# Side-chain changes in a nanobody against a Nudix hydrolase domain protein

The target is a Nudix hydrolase domain-containing protein. Its site combines aromatic and aliphatic side chains, mostly on strands, with loops rich in charged residues.

Target sequence: MQRITNCVYIKDNQALLLQKPRRDWWVAPGGKMEPGESVRDAVIREYREETGIYVKNPEIKGIFTFIIKDGNDVVSEWMMFTFLATEGDGLMLEESPEGILEWQPVEAIQSLDMAEGDRHILEYVVHGQGVIYGTFTYTKDFELLSYRLDPS

Starting nanobody: DVQLVESGGGLVQPGGSLRLSCAASGRTFSNLAMGWFRQAPGKAREFVVAISPKGRTDDAVSLEGRFTISRDNAKNTVYLQINSLRPEDTAVYYCASALFLNPYVPYTESDFDYWGQGTLVTVSS

A model of the two together, with the target as the first chain:
């Protein structure tokens, strides 16, 4: 089972987000855990690789299961660990290897194009308290079929 | 099983364009994610572009949108349009298929289940 970390970094009421090329979708920067890493080590490493910024003391905000269905069959499943950070060092990369980095006002996040499950995730990470748990079920084209958020 | 056969490679001039084709047989093509990789001489095989079953695309940032994938489910064929060709685009281009591609991570060779034998594109220097 694949494990993915990402992080919302907020500074001066803006979130640093990444737009994938030829996609309409914005994402929180992150990536795949490597063997032997903790989720905290993975998110710090991935965030620096994609943005140039070393996030400090990232706080876990969400723990999610993603399920991909083809009809009634589950064809893929992974976990995502979403962090919030408000402190960081370093200079933002001029060119991210993963896409275009841009500061977005927190109030504008919900109007950006993204995977629909990410709207729920980002809303809670930015505005919620504590850790949220959830499951998101998608088609193979990443169209949201259902979701459940389990408040802590 | 899925069998993939690429075609359309050849010698082109810098600044030119080329369209590669990949014919698929075996499994239901319309249910597969499809992608293109390339391997320049002496280099590792690298991701170029992918397309979901219903046509959502993703491409490598370093290619600056010069590579466009499309699919024709009626013909069980995926295409790669390559524009503004440069000498560094010289490579063997491989078609590949997968049941699903996770949009949260960069795609690697291990994400794809079936591979074609490749077609050579040479851009004169």
């Amino acid at each position: 089972m694949q494990r993915i970390t990402n992080c919302v970094y907020i500074k001066d009421n803006q979130a640093l987000l990444l737009q994938k090329p030829r996609r309409d979708w914005w994402v929180a920067p992150g990536g795949k855990m490597e063997p032997g890493e903790s989720v905290r080590d993975a998110v710090i490493r991935e965030y620096r690789e994609e943005t140039g910024i070393y996030v400090k003391n990232p706080e876990i905000k969400g723990i999610f299961t993603f399920i991909i269905k083809d009809g009634n069959d589950v064809v893929s499943e992974w976990m995502m660990f979403t962090f919030l950070a408000t402190e960081g060092d370093g200079l933002m990369l001029e060119e991210s290897p993963e896409g275009i980095l841009e500061w977005q006002p927190v109030e504008a996040i919900q109007s950006l194009d993204m995977a629909e499950g990410d709207r729920h995730i980002l809303e809670y990470v930015v505005h919620g308290q504590g850790v949220i748990y959830g499951t998101f079920t998608y088609t193979k084209d990443f169209e949201l079929l259902s979701y459940r958020l389990d408040p802590s | 099983d899925v069998q993939l056969v690429e075609s359309g490679g050849g010698l082109v001039q810098p600044g030119g364009s080329l369209r590669l084709s990949c014919a698929a047989s075996g499994r239901t093509f319309s249910n597969l994610a499809m992608g293109w990789f390339r391997q320049a001489p002496g280099k590792a095989r690298e991701f170029v572009v992918a397309i979901s079953p219903k046509g959502r695309t993703d491409d490598a940032v370093s290619l600056e949108g010069r590579f466009t994938i499309s699919r024709d489910n009626a013909k069980n064929t995926v295409y790669l349009q390559i524009n503004s060709l440069r000498p560094e685009d010289t490579a063997v281009y491989y078609c590949a298929s997968a049941l699903f591609l996770n949009p949260y991570v960069p795609y690697t060779e291990s994400d794809f289940d079936y591979w074609g034998q490749g077609t050579l594109v040479t851009v004169s220097s």

All structures and binding outcomes here are computed predictions, not measurements. Numbering runs sequentially along each chain rather than by an antibody scheme, and residues belong to the nanobody unless marked as the target's. Each candidate is built from and compared with the reference, the best design so far.

## 1. R56N, F100L, P106M

Might R56N, F100L and P106M together make this a weaker binder? Yes, a far weaker one is predicted.

In CDR2, R56 lies against target W25, whereas N56 only grazes target R23. In CDR3, L100 keeps the phenylalanine's partners, and M106 gains contact with target E98. S52 also loses its hydrogen bond to target D141. No single change can be blamed.

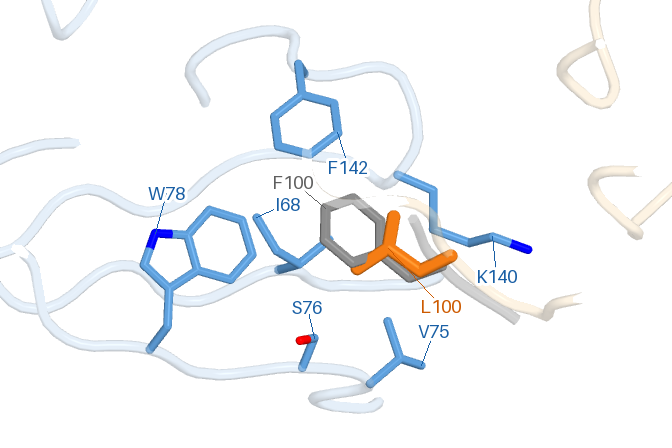
F100L beside target I68, W78 and F142, with the old side chain gray, the new one orange and target residues blue. In every panel, a dashed line is a polar contact in that particular model; the text follows the consensus of the predictions, so the two can differ.

## 2. N31L

In what direction, if any, would N31L move binding? Downward, according to the prediction.

This CDR1 residue hydrogen-bonds to target K140 through its backbone, and leucine keeps that bond. Elsewhere, P53 loses contact with target D141. A greasy side chain may be poorly suited to these charged surroundings.

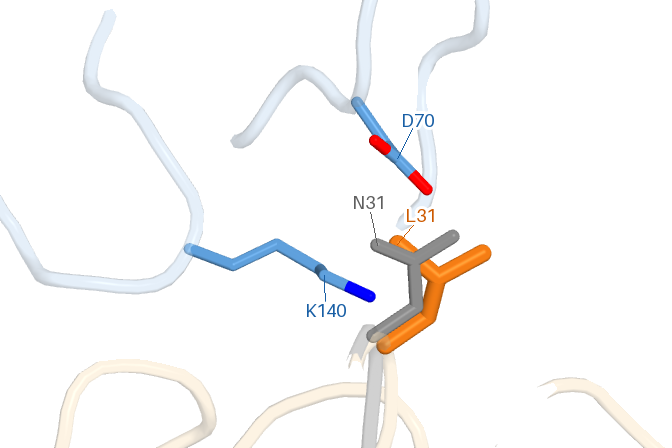
N31L near target D70 and K140.

## 3. Y104F, V105T, Y107W

What is the net effect of Y104F, V105T and Y107W? A large predicted loss of binding.

In the reference CDR3, Y104 hydrogen-bonds to target D118, V105 touches target Q2, I4 and K32, and Y107 hydrogen-bonds to target R23. The candidate cannot be placed reliably, so its contacts are unknown. Removing both tyrosine hydroxyls is one possible cause.

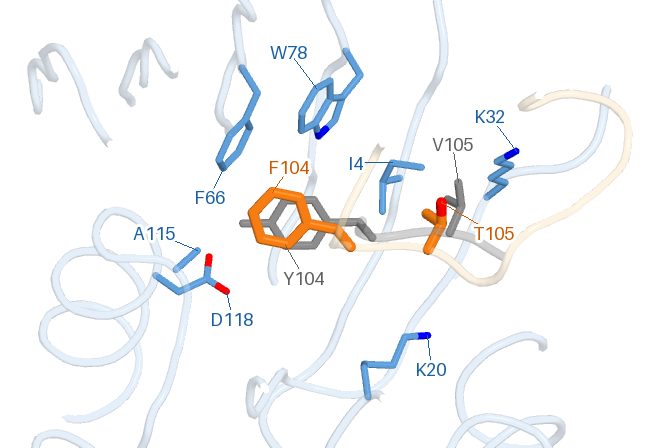
Y104F and V105T with target I4, K32, W78 and D118.

## 4. S52H, N102I, Y104W

Should I expect S52H, N102I and Y104W to leave binding intact? No, modelled binding becomes much worse.

S52 in CDR2, and N102 and Y104 in CDR3, originally hydrogen-bond to target D141, Q2 and D118, respectively. Bulkier or less polar replacements could disrupt these bonds, but there is no trustworthy complex to check.

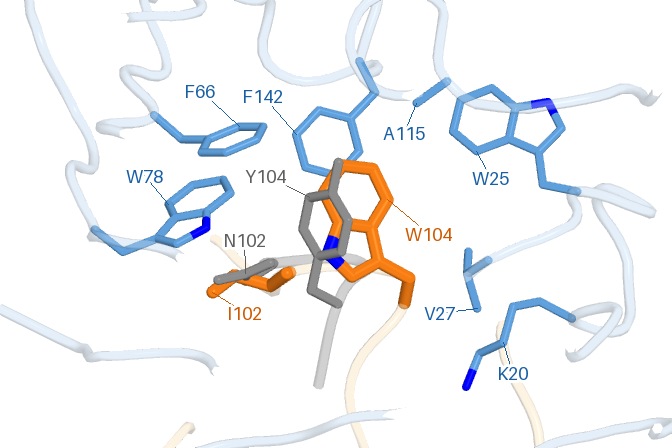
Y104W and N102I with target F66, W78 and F142.

## 5. D59S, L99I, P103N

D59S, L99I and P103N: good idea or bad for binding? Bad, with a steep predicted drop.

In the reference, D59 in CDR2 meets target R22, while in CDR3 L99 skims target K140 and P103 rests against target F142. The candidate's placement is uncertain. Losing an acid beside arginine, or a nonpolar ring beside phenylalanine, might contribute.

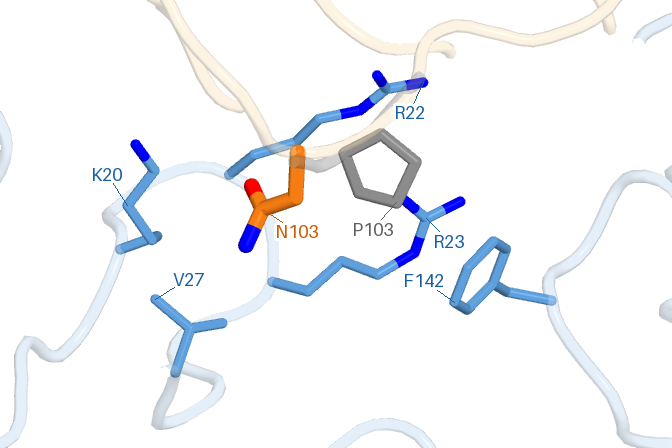
P103N near target R22, R23 and F142.

## 6. P106K

Does P106K improve binding? Yes, in the prediction, and this candidate becomes the reference.

The CDR3 proline hardly reaches target E98, whereas lysine lies against it. Its length and positive charge plausibly suit that acidic neighbour, although no salt bridge appears between them. T108 and D111 gain hydrogen bonds to target K32 and Q2, suggesting that the loop resettles. At target D141, K54 gains a salt bridge as other CDR2 contacts lapse.

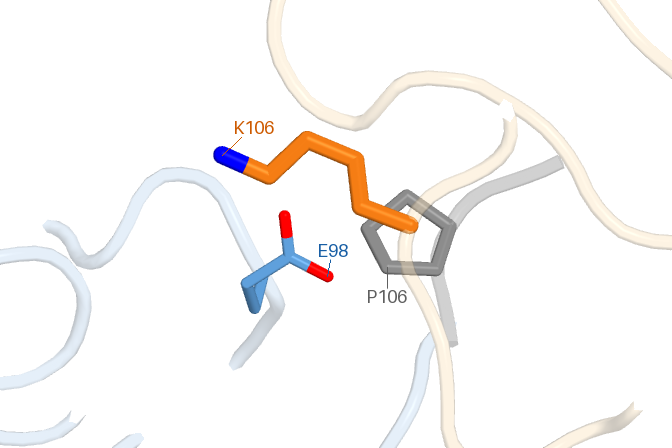
P106K beside target E98.

## 7. N31D, P53S, K54A

Could you tell me whether N31D, P53S and K54A weaken binding? They are predicted to strengthen it, and all three join K106 in the reference.

D31 in CDR1 keeps the backbone bond to target K140 but brings a like charge near target D70. In CDR2, position 53 stays marginal, and A54 gives up the salt bridge to target D141. P103 gains contact with target W25, yet the contacts do not really explain the improvement.

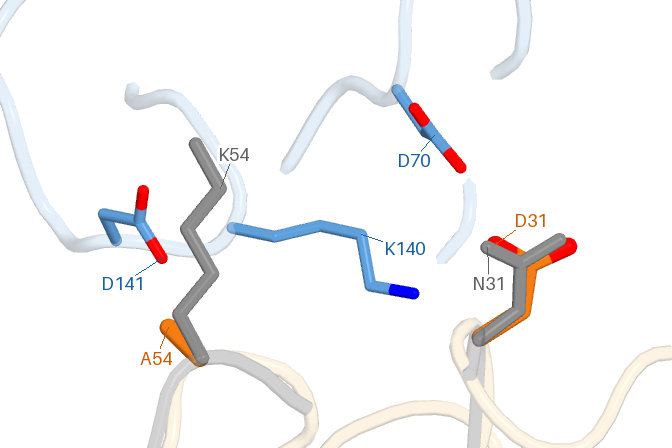
N31D and K54A with target D70, K140 and D141.

## 8. Y104T

Which way, if any, would Y104T move binding? Predicted binding goes down.

The CDR3 tyrosine nestles among target V27, F66, W78 and F142 and hydrogen-bonds to target D118. Threonine makes only glancing contacts. It also has a hydroxyl, but is probably too short to fill the pocket or reach the acid.

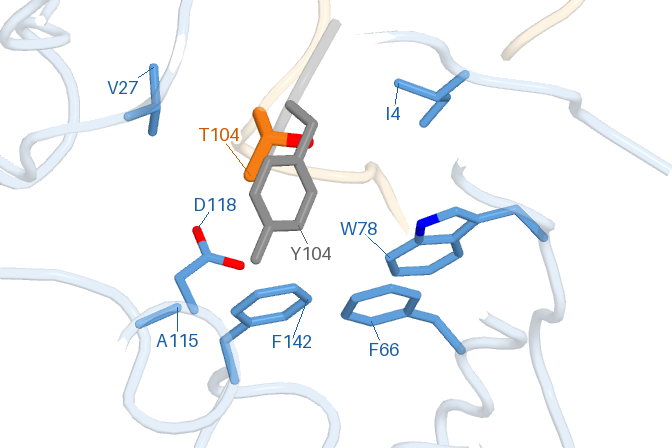
Y104T among target V27, F66, W78, D118 and F142.

## 9. N102W, Y107W, S110E

What net effect follows from N102W, Y107W and S110E? A heavy loss in computed binding.

All three lie in CDR3. W102 trades the hydrogen bond to target Q2 for one to target S76 and spreads across target F66, I68, W78 and F142. Meanwhile, F100 loses target W78 and Y104 loses target F66, hinting that tryptophan crowds its own neighbours. W107 meets target R22 and E110 finds no steady partner; either could share the blame.

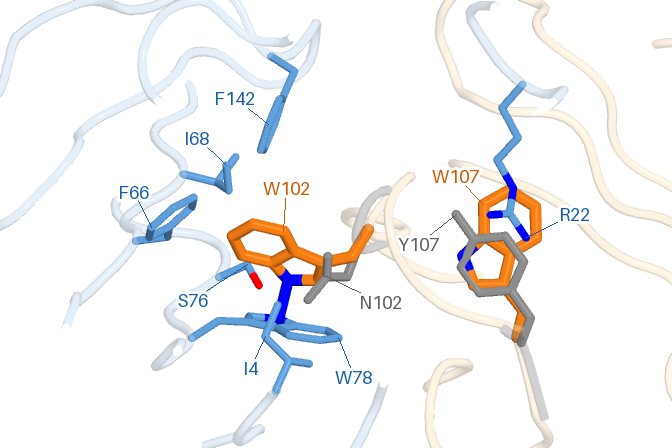
N102W and Y107W with target R22, F66, S76 and W78.

## 10. A54P

Should I expect A54P to leave binding intact, or change it? It is predicted to stay about the same, so the reference keeps A54.

Proline makes fuller contact with target D141 than alanine does. A little more nonpolar contact between CDR2 and this acidic loop residue apparently adds little.

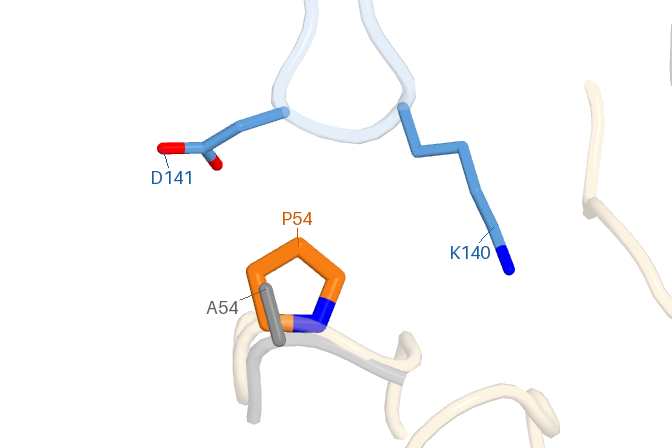
A54P beside target K140 and D141.

## 11. D31N, V105T, K106P

D31N, V105T and K106P: good move or bad? Bad, as predicted affinity falls sharply.

N31 in CDR1 retains the backbone bond to target K140. In CDR3, T105 keeps target I4 and K32 and adds target G31, while P106 still meets target E98. These contacts leave the drop unexplained. Undoing two accepted changes may matter, as may putting a hydroxyl beside target I4.

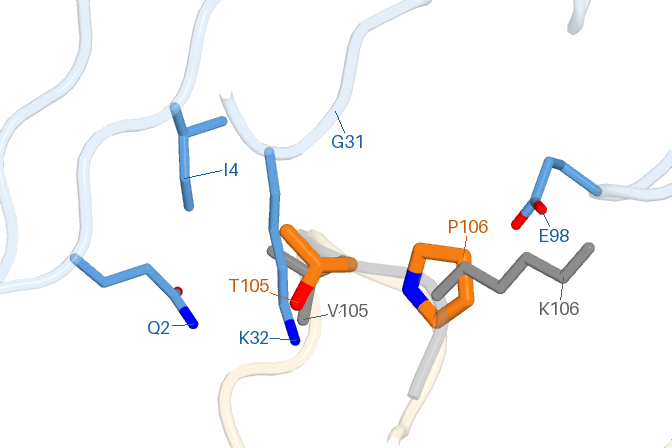
V105T and K106P with target I4, G31, K32 and E98.

## 12. N102S

Does N102S improve binding? No, modelled binding worsens.

The CDR3 asparagine hydrogen-bonds to target Q2 and leans on target W78. Serine loses the bond and scarcely reaches the ring. Polarity alone seems insufficient here; the amide's reach probably matters too.

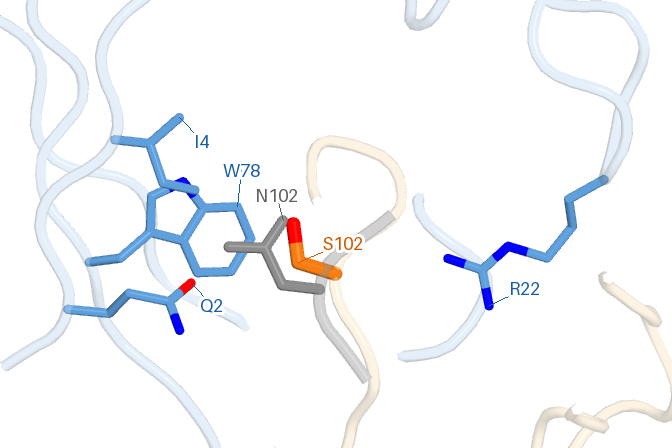
N102S near target Q2, I4, R22 and W78.

## 13. P103M

I wonder, does P103M make a weaker binder? No, a stronger one is predicted, and it becomes the reference.

Methionine keeps the CDR3 proline's contacts with target W25 and F142 but leaves target R23. Target R22 gains a hydrogen bond from the L101 backbone and contact with D58, while losing its salt bridge to D59. A flexible nonpolar chain may fit the aromatic rings better, and removing proline may let the backbone adjust.

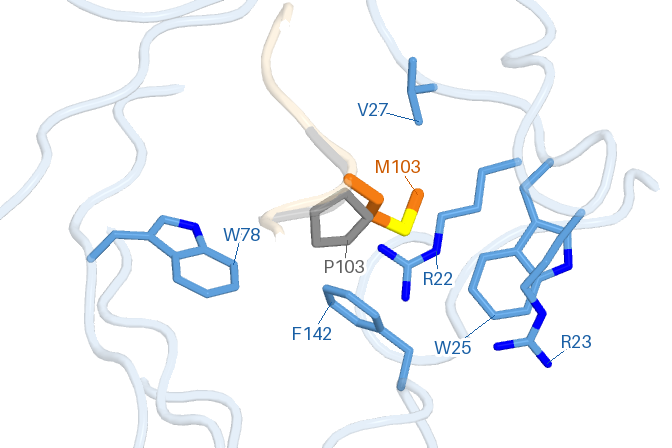
P103M with target R22, R23, W25 and F142.

## 14. S52R, N102G, M103T

In what direction would S52R, N102G and M103T shift binding? Far downward, by prediction.

The candidate has no dependable placement. Glycine removes the amide that bonds to target Q2, and threonine offers target W25 and F142 less nonpolar surface. In CDR2, R52 could also repel target R22, which serine just brushes. Any of these might contribute.

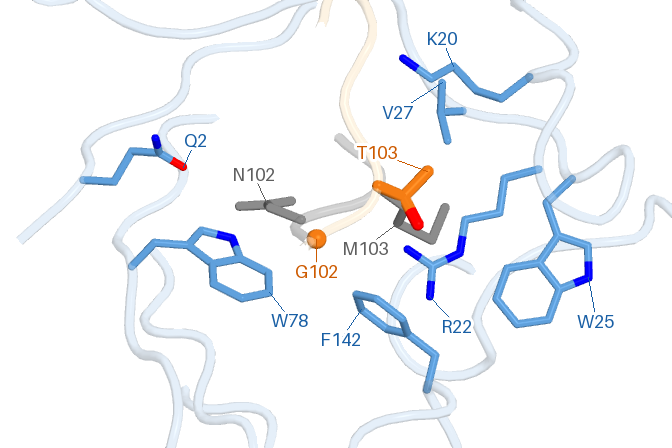
M103T and N102G, laid onto the reference's pose, with target Q2, W25, W78 and F142.

## 15. F100W

What is the net effect of F100W? A predicted loss of binding.

Tryptophan keeps this CDR3 position's contacts with target I68, S76, W78, K140 and F142, and adds a hydrogen bond to the target K140 backbone. However, L99 loses its backbone bond to that residue, and Y104 loses target F66. The larger ring seems to gain its bond at its neighbours' expense.

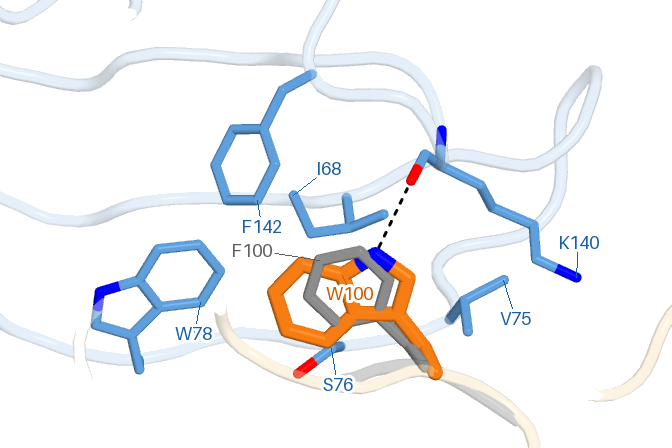
F100W among target I68, S76, W78, K140 and F142.

## What the target wants

The best design is candidate 13, which carries N31D, P53S, K54A, P103M and P106K and is predicted to bind far better than the start.

Final nanobody: DVQLVESGGGLVQPGGSLRLSCAASGRTFSDLAMGWFRQAPGKAREFVVAISSAGRTDDAVSLEGRFTISRDNAKNTVYLQINSLRPEDTAVYYCASALFLNMYVKYTESDFDYWGQGTLVTVSS

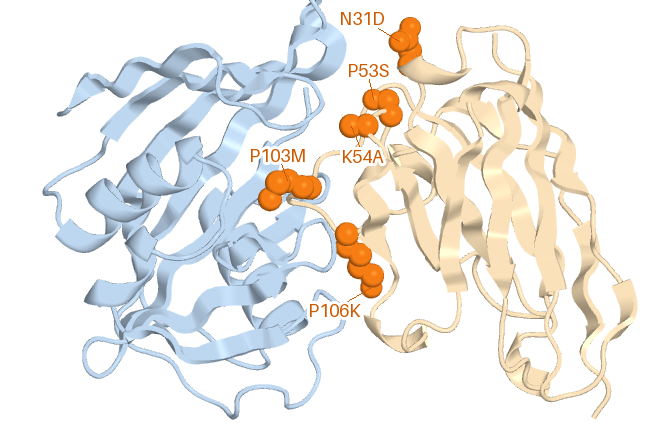
The final complex, with the target pale blue, the nanobody pale orange and side chains that differ from the start as orange spheres.

The predictions favor an interface carried by CDR3. They prefer phenylalanine at 100, against target I68, W78 and F142, and tyrosine at 104, whose ring sits among nonpolar residues while it hydrogen-bonds to target D118. Between these, they favor asparagine at 102 to reach target Q2 and methionine at 103 against target W25 and F142. At 106, lysine is preferred to proline beside target E98.

Support is less direct for valine at 105 and for D31, S53 and A54, whose apparent benefits come only from combined changes. Position 54 accepts alanine or proline about equally.

The predictions disfavor shortening the side chains at 102 or 104, enlarging the ring at 100, and placing leucine at 31. They also suggest judging each new contact by what its neighbours lose, since an added hydrogen bond can accompany weaker predicted binding.